Side-chain edits in a minibinder against a Streptomyces pyridoxamine 5'-phosphate oxidase domain protein

The surface covered by the binder runs from a helix bearing exposed leucine and tryptophan side chains, across neighbouring loops, to a group of β-strands. It belongs to a pyridoxamine 5'-phosphate oxidase putative domain-containing protein from an unclassified Streptomyces. The binder has 63 residues, arranged as two helices and a short tail. All structures and changes in binding described here are computed, and none has been checked by experiment.

Target sequence: MAIPGFDIAGFLAERGRPASVAAVTRGGRPALATMWYAFWEEKFWFHTTSRKPIESPFLVAAGQGGDISVMVASFAPPDDVRQLRATGPAQLEPADIGRVRSLYLRYVDGWSELWEQQASSPDYRLWSMTPERGMAVAYPELRGAAEYRWSQLEDIRDFMSVSG

Starting binder sequence: MSELQKEIKKAYELFVKVLKKLLKKSKKNGDSPEETERKVRKLIKDYRDMVFQAYMQRDDSDD

In silico complex, binder last:
């Protein structure tokens, strides 16, 4: 009997799991943060404050097309040990309050004026990362893991069509 | 004042603004005390989630 595959699309669709996100600062140093995300249109989507005087290294990268790394992981052995890591160029996205609302609703219960104000604030920017390369792995019972790797964006579609 | 402290202060100011609007609207709607309390509790939870989101996004490498 074949070992069941890792349902990558299902994993990324699960609500309430934030991403770890990494960028390189203007000074060439690593930056790491935790963010709410959504995976749509073969991209990781984020909504981040652009408050001054210190610019977000993630928004700097998005403005320059720089690489961002993303990791989404669960760790509840033995039953739930899953991880996806991806890297690729980031880009600023046009303002889209409906998309921001959908992103926030992956984490919060119901919409309110407080979220409406943040979602429509000019101090926040919608941006995304195209996962040109990465890996995803699941370790059911910490053995016999399903592992997928890609080095081309189009290859991710093969993984996203696999049901687990 | 750190960037995190500034962001939390702005979130608080927004919370107070929205709370005042909520209370005015609740009175205009004739909400029961229980209904008003439910709406306020939801707003407080949203405020806490917003503060937590700001904390999670913190990146100390650019200080």
């Amino acid at each position: 009997m074949a070992i069941p595959g890792f349902d990558i699309a299902g994993f990324l669709a699960e609500r309430g799991r934030p991403a770890s996100v990494a960028a390189v600062t203007r000074g060439g140093r690593p930056a790491l943060a935790t963010m709410w995300y959504a995976f749509w249109e073969e991209k990781f989507w984020f909504h981040t404050t652009s408050r001054k005087p210190i610019e977000s290294p993630f928004l700097v990268a998005a403005g320059q097309g720089g690489d961002i790394s993303v990791m989404v992981a669960s760790f509840a052995p033995p039953d739930d040990v899953r991880q996806l890591r991806a890297t690729g160029p980031a880009q600023l996205e046009p303002a889209d309050i409906g998309r921001v609302r959908s992103l926030y609703l992956r984490y919060v219960d119901g919409w309110s004026e407080l979220w409406e104000q943040q979602a429509s604030s000019p101090d926040y920017r919608l941006w995304s990362m195209t996962p040109e390369r990465g890996m995803a792995v699941a370790y059911p019972e910490l053995r016999g893991a399903a592992e997928y790797r890609w080095s081309q964006l189009e290859d991710i579609r093969d993984f996203m069509s696999v049901s687990g | 004042m750190s960037e995190l402290q500034k962001e939390i202060k702005k979130a608080y100011e927004l919370f107070v603004k929205v709370l005042k609007k909520l209370l005015k609207k609740s009175k205009k709607n004739g909400d029961s005390p229980e209904e008003t309390e439910r709406k306020v509790r939801k707003l407080i939870k949203d405020y806490r989630d917003m503060v937590f989101q700001a904390y999670m996004q913190r990146d100390d490498s650019d200080d």

At the start, the binder's first helix sets L14 and V18 against target L114. Its second helix lays D46, D49 and M50 along target W115, then reaches target W36 with Q53 and M56. Each candidate is made by editing the parent sequence, meaning the best binder so far.

The first candidate is L14F/K42E/R58I, and its predicted binding is weaker. In the parent sequence, binder L14 rests on target L114 and Q117, binder K42 hydrogen-bonds to the backbone of target D109 and G110, and binder R58 grazes target L32 and A33. The candidate cannot be placed reliably. An acid near target D109 may be repelled, but the three edits cannot be judged separately.

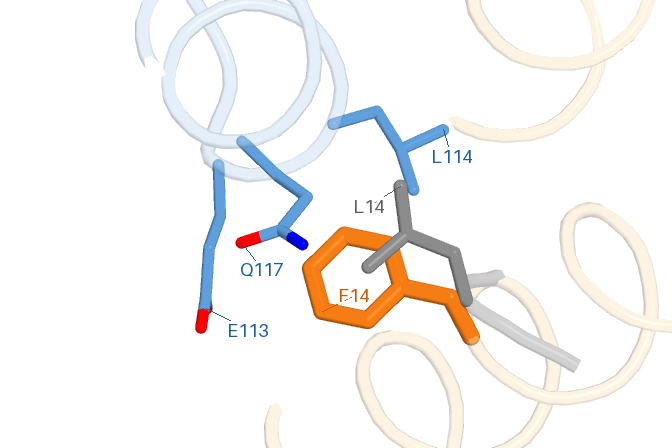
Binder edit L14F beside target E113, L114 and Q117, with the old side chain gray, the new one orange and target residues blue. Each close-up shows one of several predicted models, with close polar atoms joined by dashes; the description keeps to bonds found in a majority of the models.

With E3S/D49P/M56Q, computed binding goes down sharply. Beforehand, binder E3 lies against target K52 and P53, binder D49 against target W115, and binder M56 against target T34 and W36, with a backbone hydrogen bond to the threonine. No dependable complex emerges afterwards. Proline lacks the amide hydrogen a helix needs and could distort the second helix, although it is not tested alone.

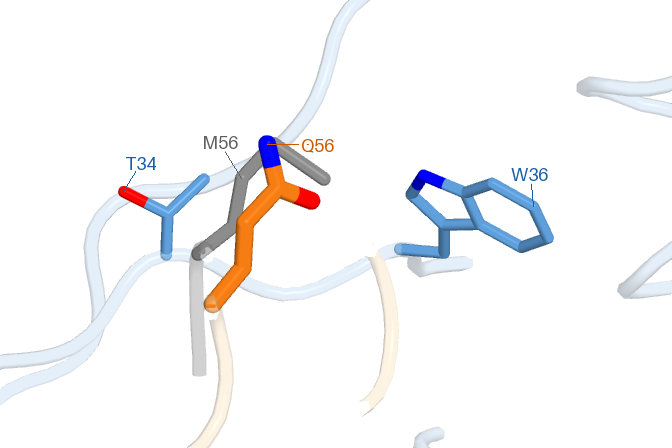
Binder edit M56Q with target T34 and W36.

D59E leaves predicted binding about the same. The aspartate in the binder's tail touches target A31, while the longer glutamate also reaches target P57 and F58 and forms a salt bridge with target R51. These added contacts bring no evident benefit, and the edit is not kept.

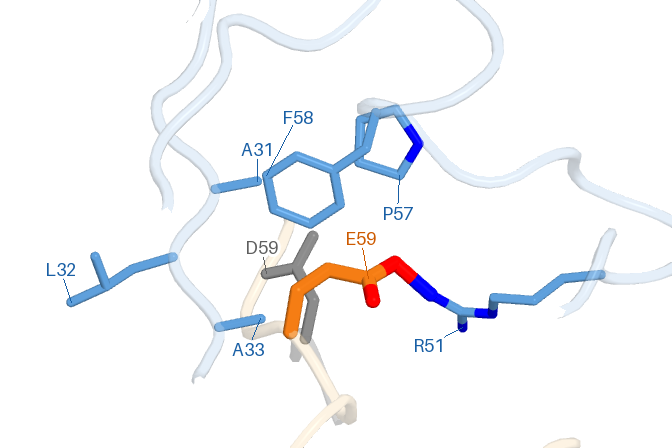
Binder edit D59E among target A31, R51, P57 and F58.

Predicted binding is far weaker for D46F. Binder D46 hydrogen-bonds to target S112 and W115 and lies against the tryptophan. Phenylalanine cannot make those bonds and needs much more room, either of which could explain why the candidate has no well-defined position on the target.

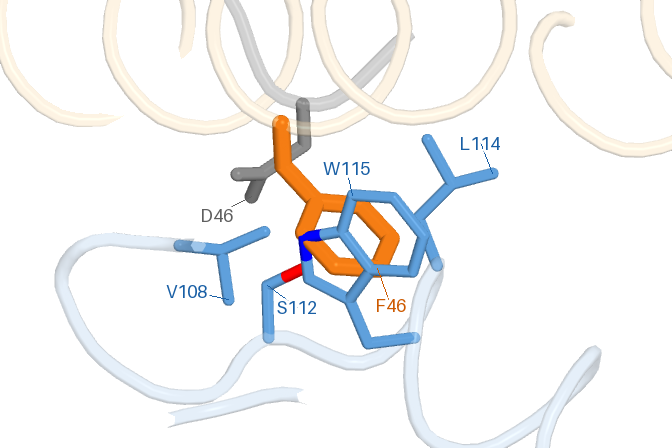
Binder edit D46F, laid onto the earlier design's pose, with target V108, S112, L114 and W115.

The next candidate carries E7W/M50F/Q57S, and computed binding goes down. In the parent sequence, binder E7 hydrogen-bonds to target Y124, binder M50 nestles among target L114, W115 and Q118, and binder Q57 only skims the strands. The new arrangement is uncertain. A rigid ring may fit poorly where flexible methionine sits, but the other edits could equally be responsible.

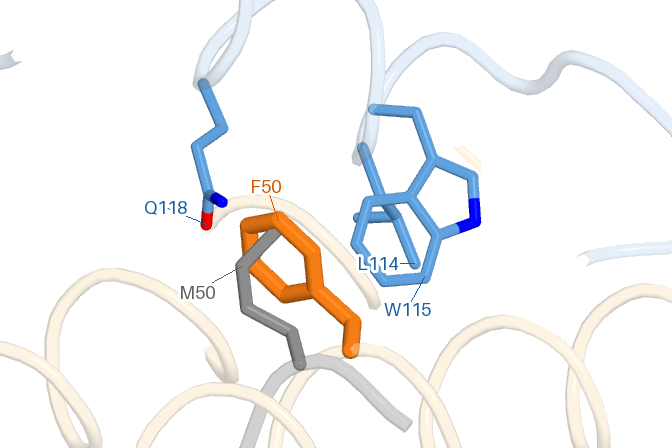
Binder edit M50F against target L114, W115 and Q118.

Q57N makes predicted binding stronger. Where glutamine only brushes the target strands around T34 and H47, the asparagine residue makes a backbone-to-backbone hydrogen bond with target T34. Since that bond does not use the side chain, the likely effect is indirect, with a shorter residue letting the helix end settle against the strand. Binder V18 loses contact with target L114, and binder D59 with target A31, yet this candidate becomes the parent sequence.

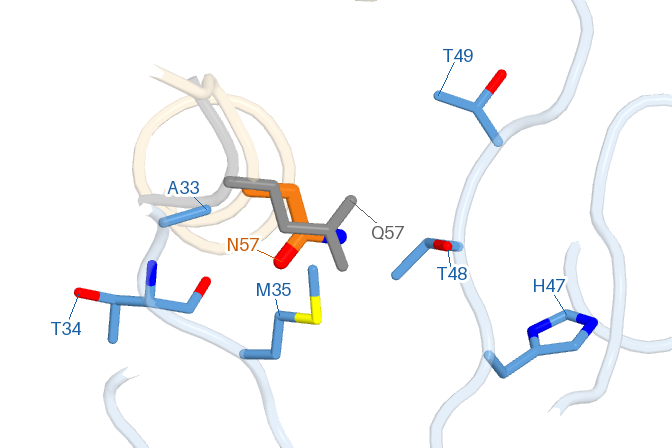
Binder edit Q57N near target A33, T34, M35 and H47.

Computed binding goes up with A11I/K42R, and both edits are carried forward. Binder position 11 has no lasting target contact as either residue. Binder K42 by now only grazes the target loop, whereas arginine forms a salt bridge with target D109 and lies along G110 and S112. Nearby, binder D46 gains a hydrogen bond to the backbone of target S112 and a contact with target L114, while binder K10 and K21 lose salt bridges to target D123 and E113. Arginine's broad, charged end plausibly suits this loop, though I11 may contribute.

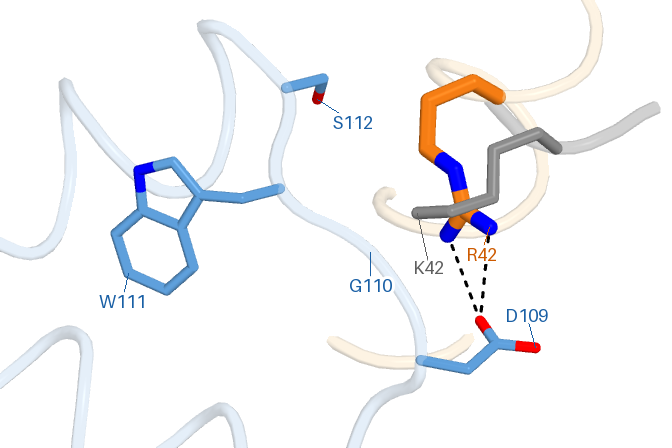
Binder edit K42R beside target D109, G110, W111 and S112.

For Q53D, predicted binding is much weaker. Binder Q53 lies against target W36 and W115 and hydrogen-bonds to target Y104 and Q118. With aspartate, no trustworthy placement is found. It is probably too short to reach the same partners, and it brings a charge into largely aromatic surroundings.

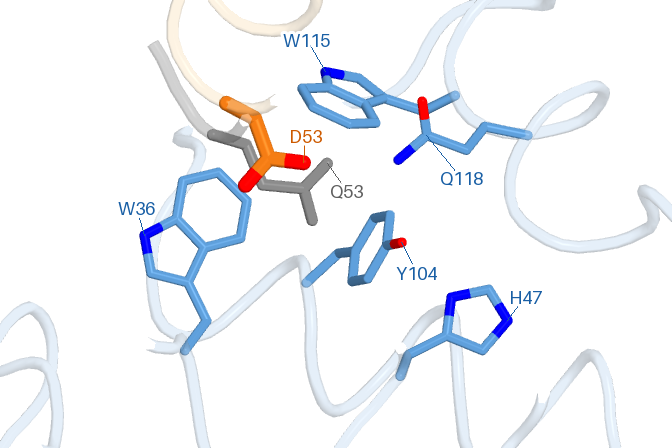
Binder edit Q53D among target W36, Y104, W115 and Q118.

Computed binding is essentially unchanged by D63E. Neither acid makes a persistent target contact from the end of the binder's tail, so the extra length presumably has nothing to act on. The parent sequence keeps D63.

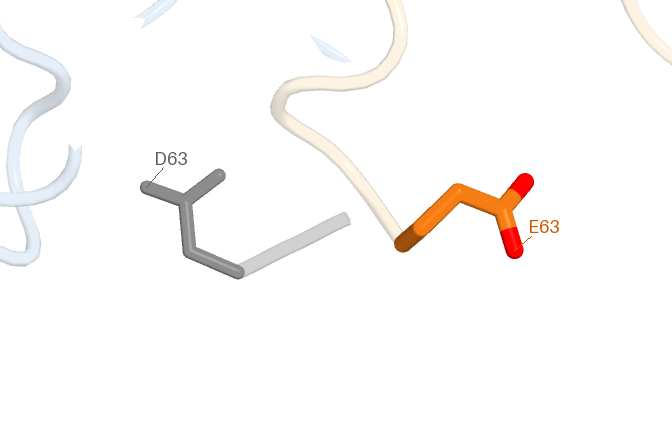
Binder edit D63E, with the old binder laid onto the new pose and no target residue near enough to draw.

With D49K, computed binding goes down. The lysine retains the aspartate's contacts with target V108 and W115, and adds one with target W36 and a hydrogen bond to the backbone of target Y107. However, binder R42 loses its salt bridge to target D109 and its contacts with target G110 and S112. The new positive charge may displace the arginine, costing more than the local gains return.

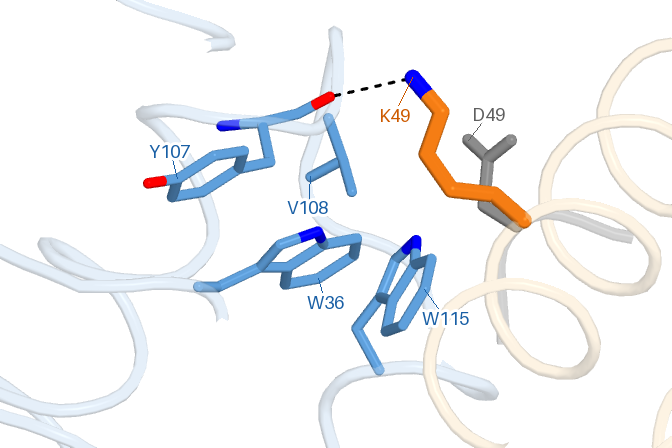
Binder edit D49K with target W36, Y107, V108 and W115.

E3N/R58H/D59T gives stronger predicted binding and becomes the parent sequence. Binder position 3 shifts from target P53 to I54, and binder H58 stays as marginal as the arginine it replaces. Binder D59 had been resting on target P57 and F58; threonine keeps the proline contact and hydrogen-bonds to the backbone of target L32. Binder Q53 meanwhile loses contact with target W115. The new bond may secure the tail, but no single edit can be credited.

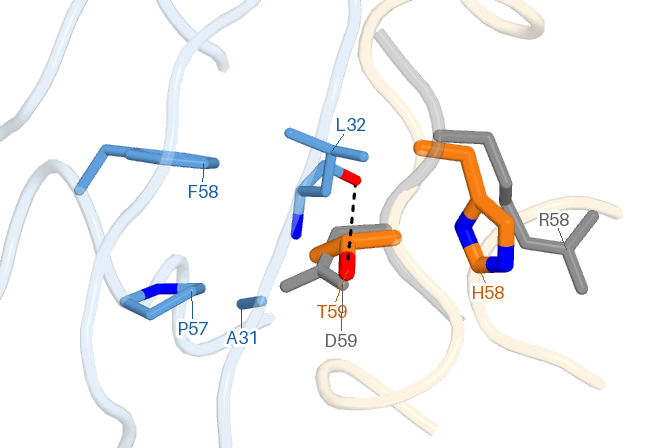
Binder edits D59T and R58H near target A31, L32, P57 and F58.

On making Y55R, computed binding goes up, and the edit is kept. Neither tyrosine nor arginine at this position on the binder's second helix touches the target consistently, so the contacts do not explain the gain.

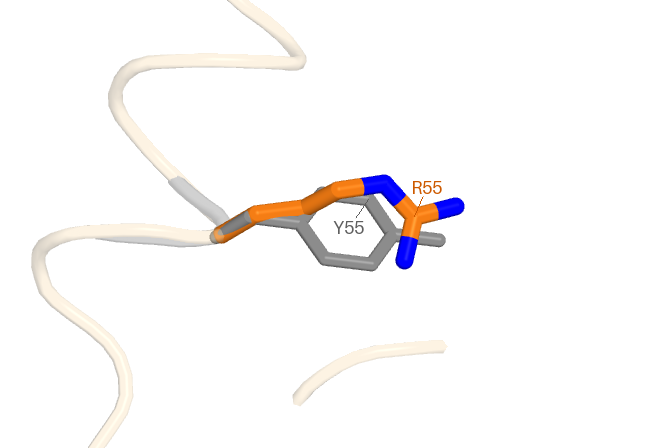
Binder edit Y55R, with no target residue close enough to be shown.

N57D has little effect on predicted binding and is not adopted. The backbone hydrogen bond to target T34 gives way to glancing contacts, while binder K6 comes to touch target P53 and binder E7 packs against target R51 and I54. Those gains may offset the loss. Alternatively, the short side chain shared by asparagine and aspartate may matter more than the bond itself.

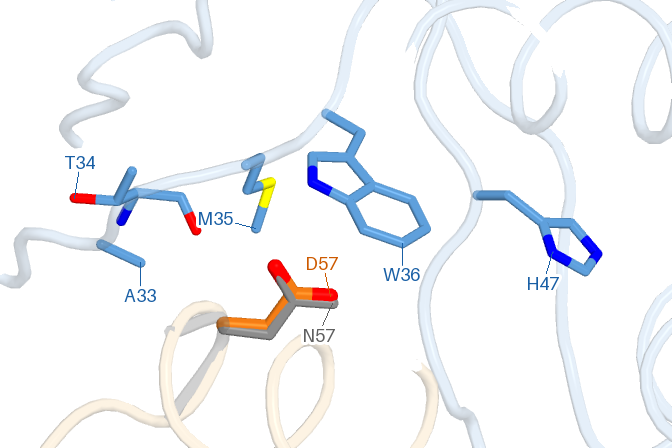
Binder edit N57D beside target A33, T34, M35, W36 and H47.

Predicted binding is weaker with R42V/L43F. Valine gives up the arginine's salt bridge to target D109 and scarcely reaches target S112. Binder F43 meets target L114 as the leucine did, but binder F15 and D46 both lose contact with that residue. The missing charge and crowding by the ring are both possible causes.

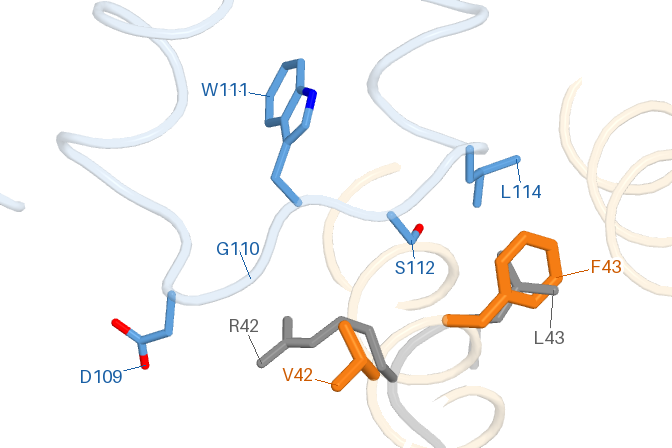
Binder edits R42V and L43F with target D109, G110, S112 and L114.

D46N sends computed binding down steeply. Asparagine still lies against target L114 and W115 and keeps a hydrogen bond to target S112, but the bonds to that serine's backbone and to the tryptophan are gone. Binder R42 also lets go of target D109 and G110, and binder Q53 loses its bond to target Y104. As the two side chains are similar in size, the site appears to need a carboxylate, in which both oxygens accept hydrogen bonds. That reading also fits D46F.

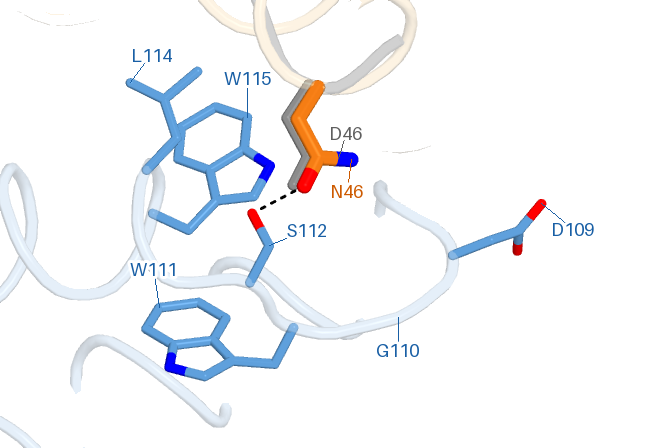
Binder edit D46N near target D109, S112, L114 and W115.

The candidate R42I shows weaker predicted binding. The salt bridge to target D109 and the packing along target G110 and S112 shrink to a faint touch on the serine. This single edit supports a real contribution from the arginine, whose reach and charge neither isoleucine nor valine can supply.

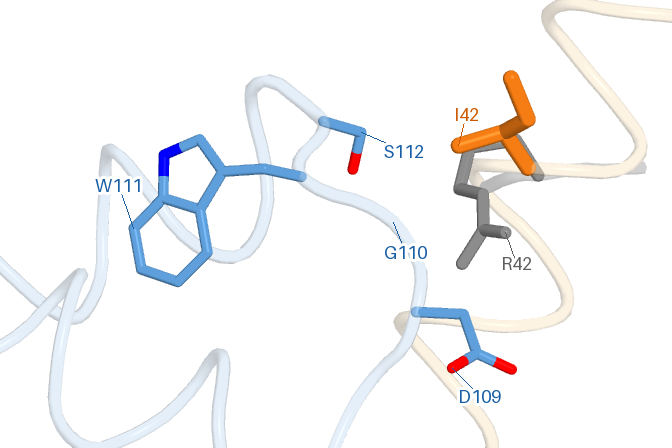
Binder edit R42I beside target D109, G110, W111 and S112.

With E7N, computed binding stays about level. Binder E7 touches target T49, forms a salt bridge with target R51 and hydrogen-bonds to target Y124. Asparagine instead hydrogen-bonds to target R51 and rests on target I54, apparently an even exchange, and the parent sequence keeps the glutamate.

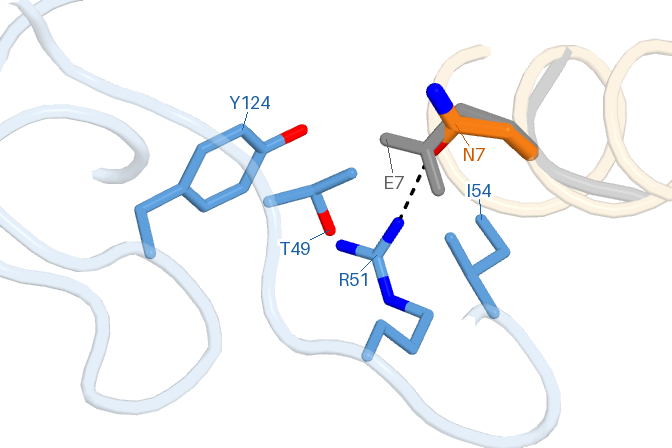
Binder edit E7N among target T49, R51, I54 and Y124.

The best design overall carries E3N/A11I/K42R/Y55R/Q57N/R58H/D59T. Its predicted binding is far stronger than that of the starting binder, and its interface is modelled with confidence.

Final binder sequence: MSNLQKEIKKIYELFVKVLKKLLKKSKKNGDSPEETERKVRRLIKDYRDMVFQARMNHTDSDD

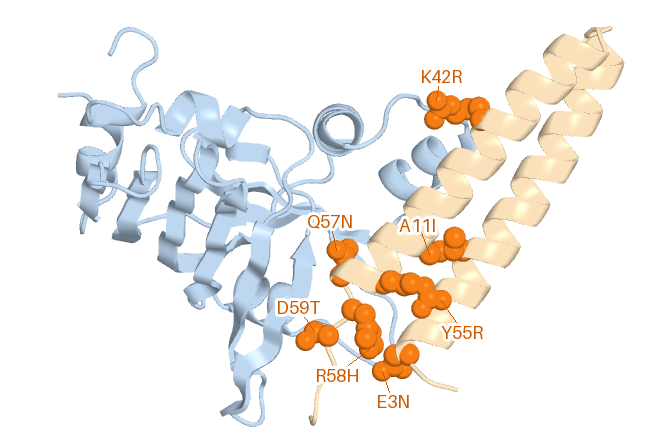
The whole final complex, with the target pale blue, the binder pale orange and side chains that differ from the start as orange spheres.

Against this target, the predictions favor a binder whose second helix carries precisely matched polar groups. Binder position 46 needs aspartate to accept hydrogen bonds from target S112 and W115, position 53 suits a glutamine reaching target Y104 and Q118, and position 42 does best as arginine paired with target D109. Around these, binder L14, F15, L43 and M50 cover target L114 with nonpolar side chains. Toward the tail, the favored design bonds to the target backbone, through binder M56 and a short N57 at target T34, and through binder T59 at target L32. Arginine is also preferred to tyrosine at binder position 55, for reasons the contacts do not show, while positions 7 and 63 tolerate the polar replacements tried.

The predictions argue against a neutral or bulky residue at binder position 46, aspartate at 53, a branched nonpolar residue at 42 and lysine at 49, even though that lysine adds contacts of its own. Proline at 49 and phenylalanine at 14, 43 or 50 also deserve caution, although each appears only alongside other edits in candidates with weaker predicted binding.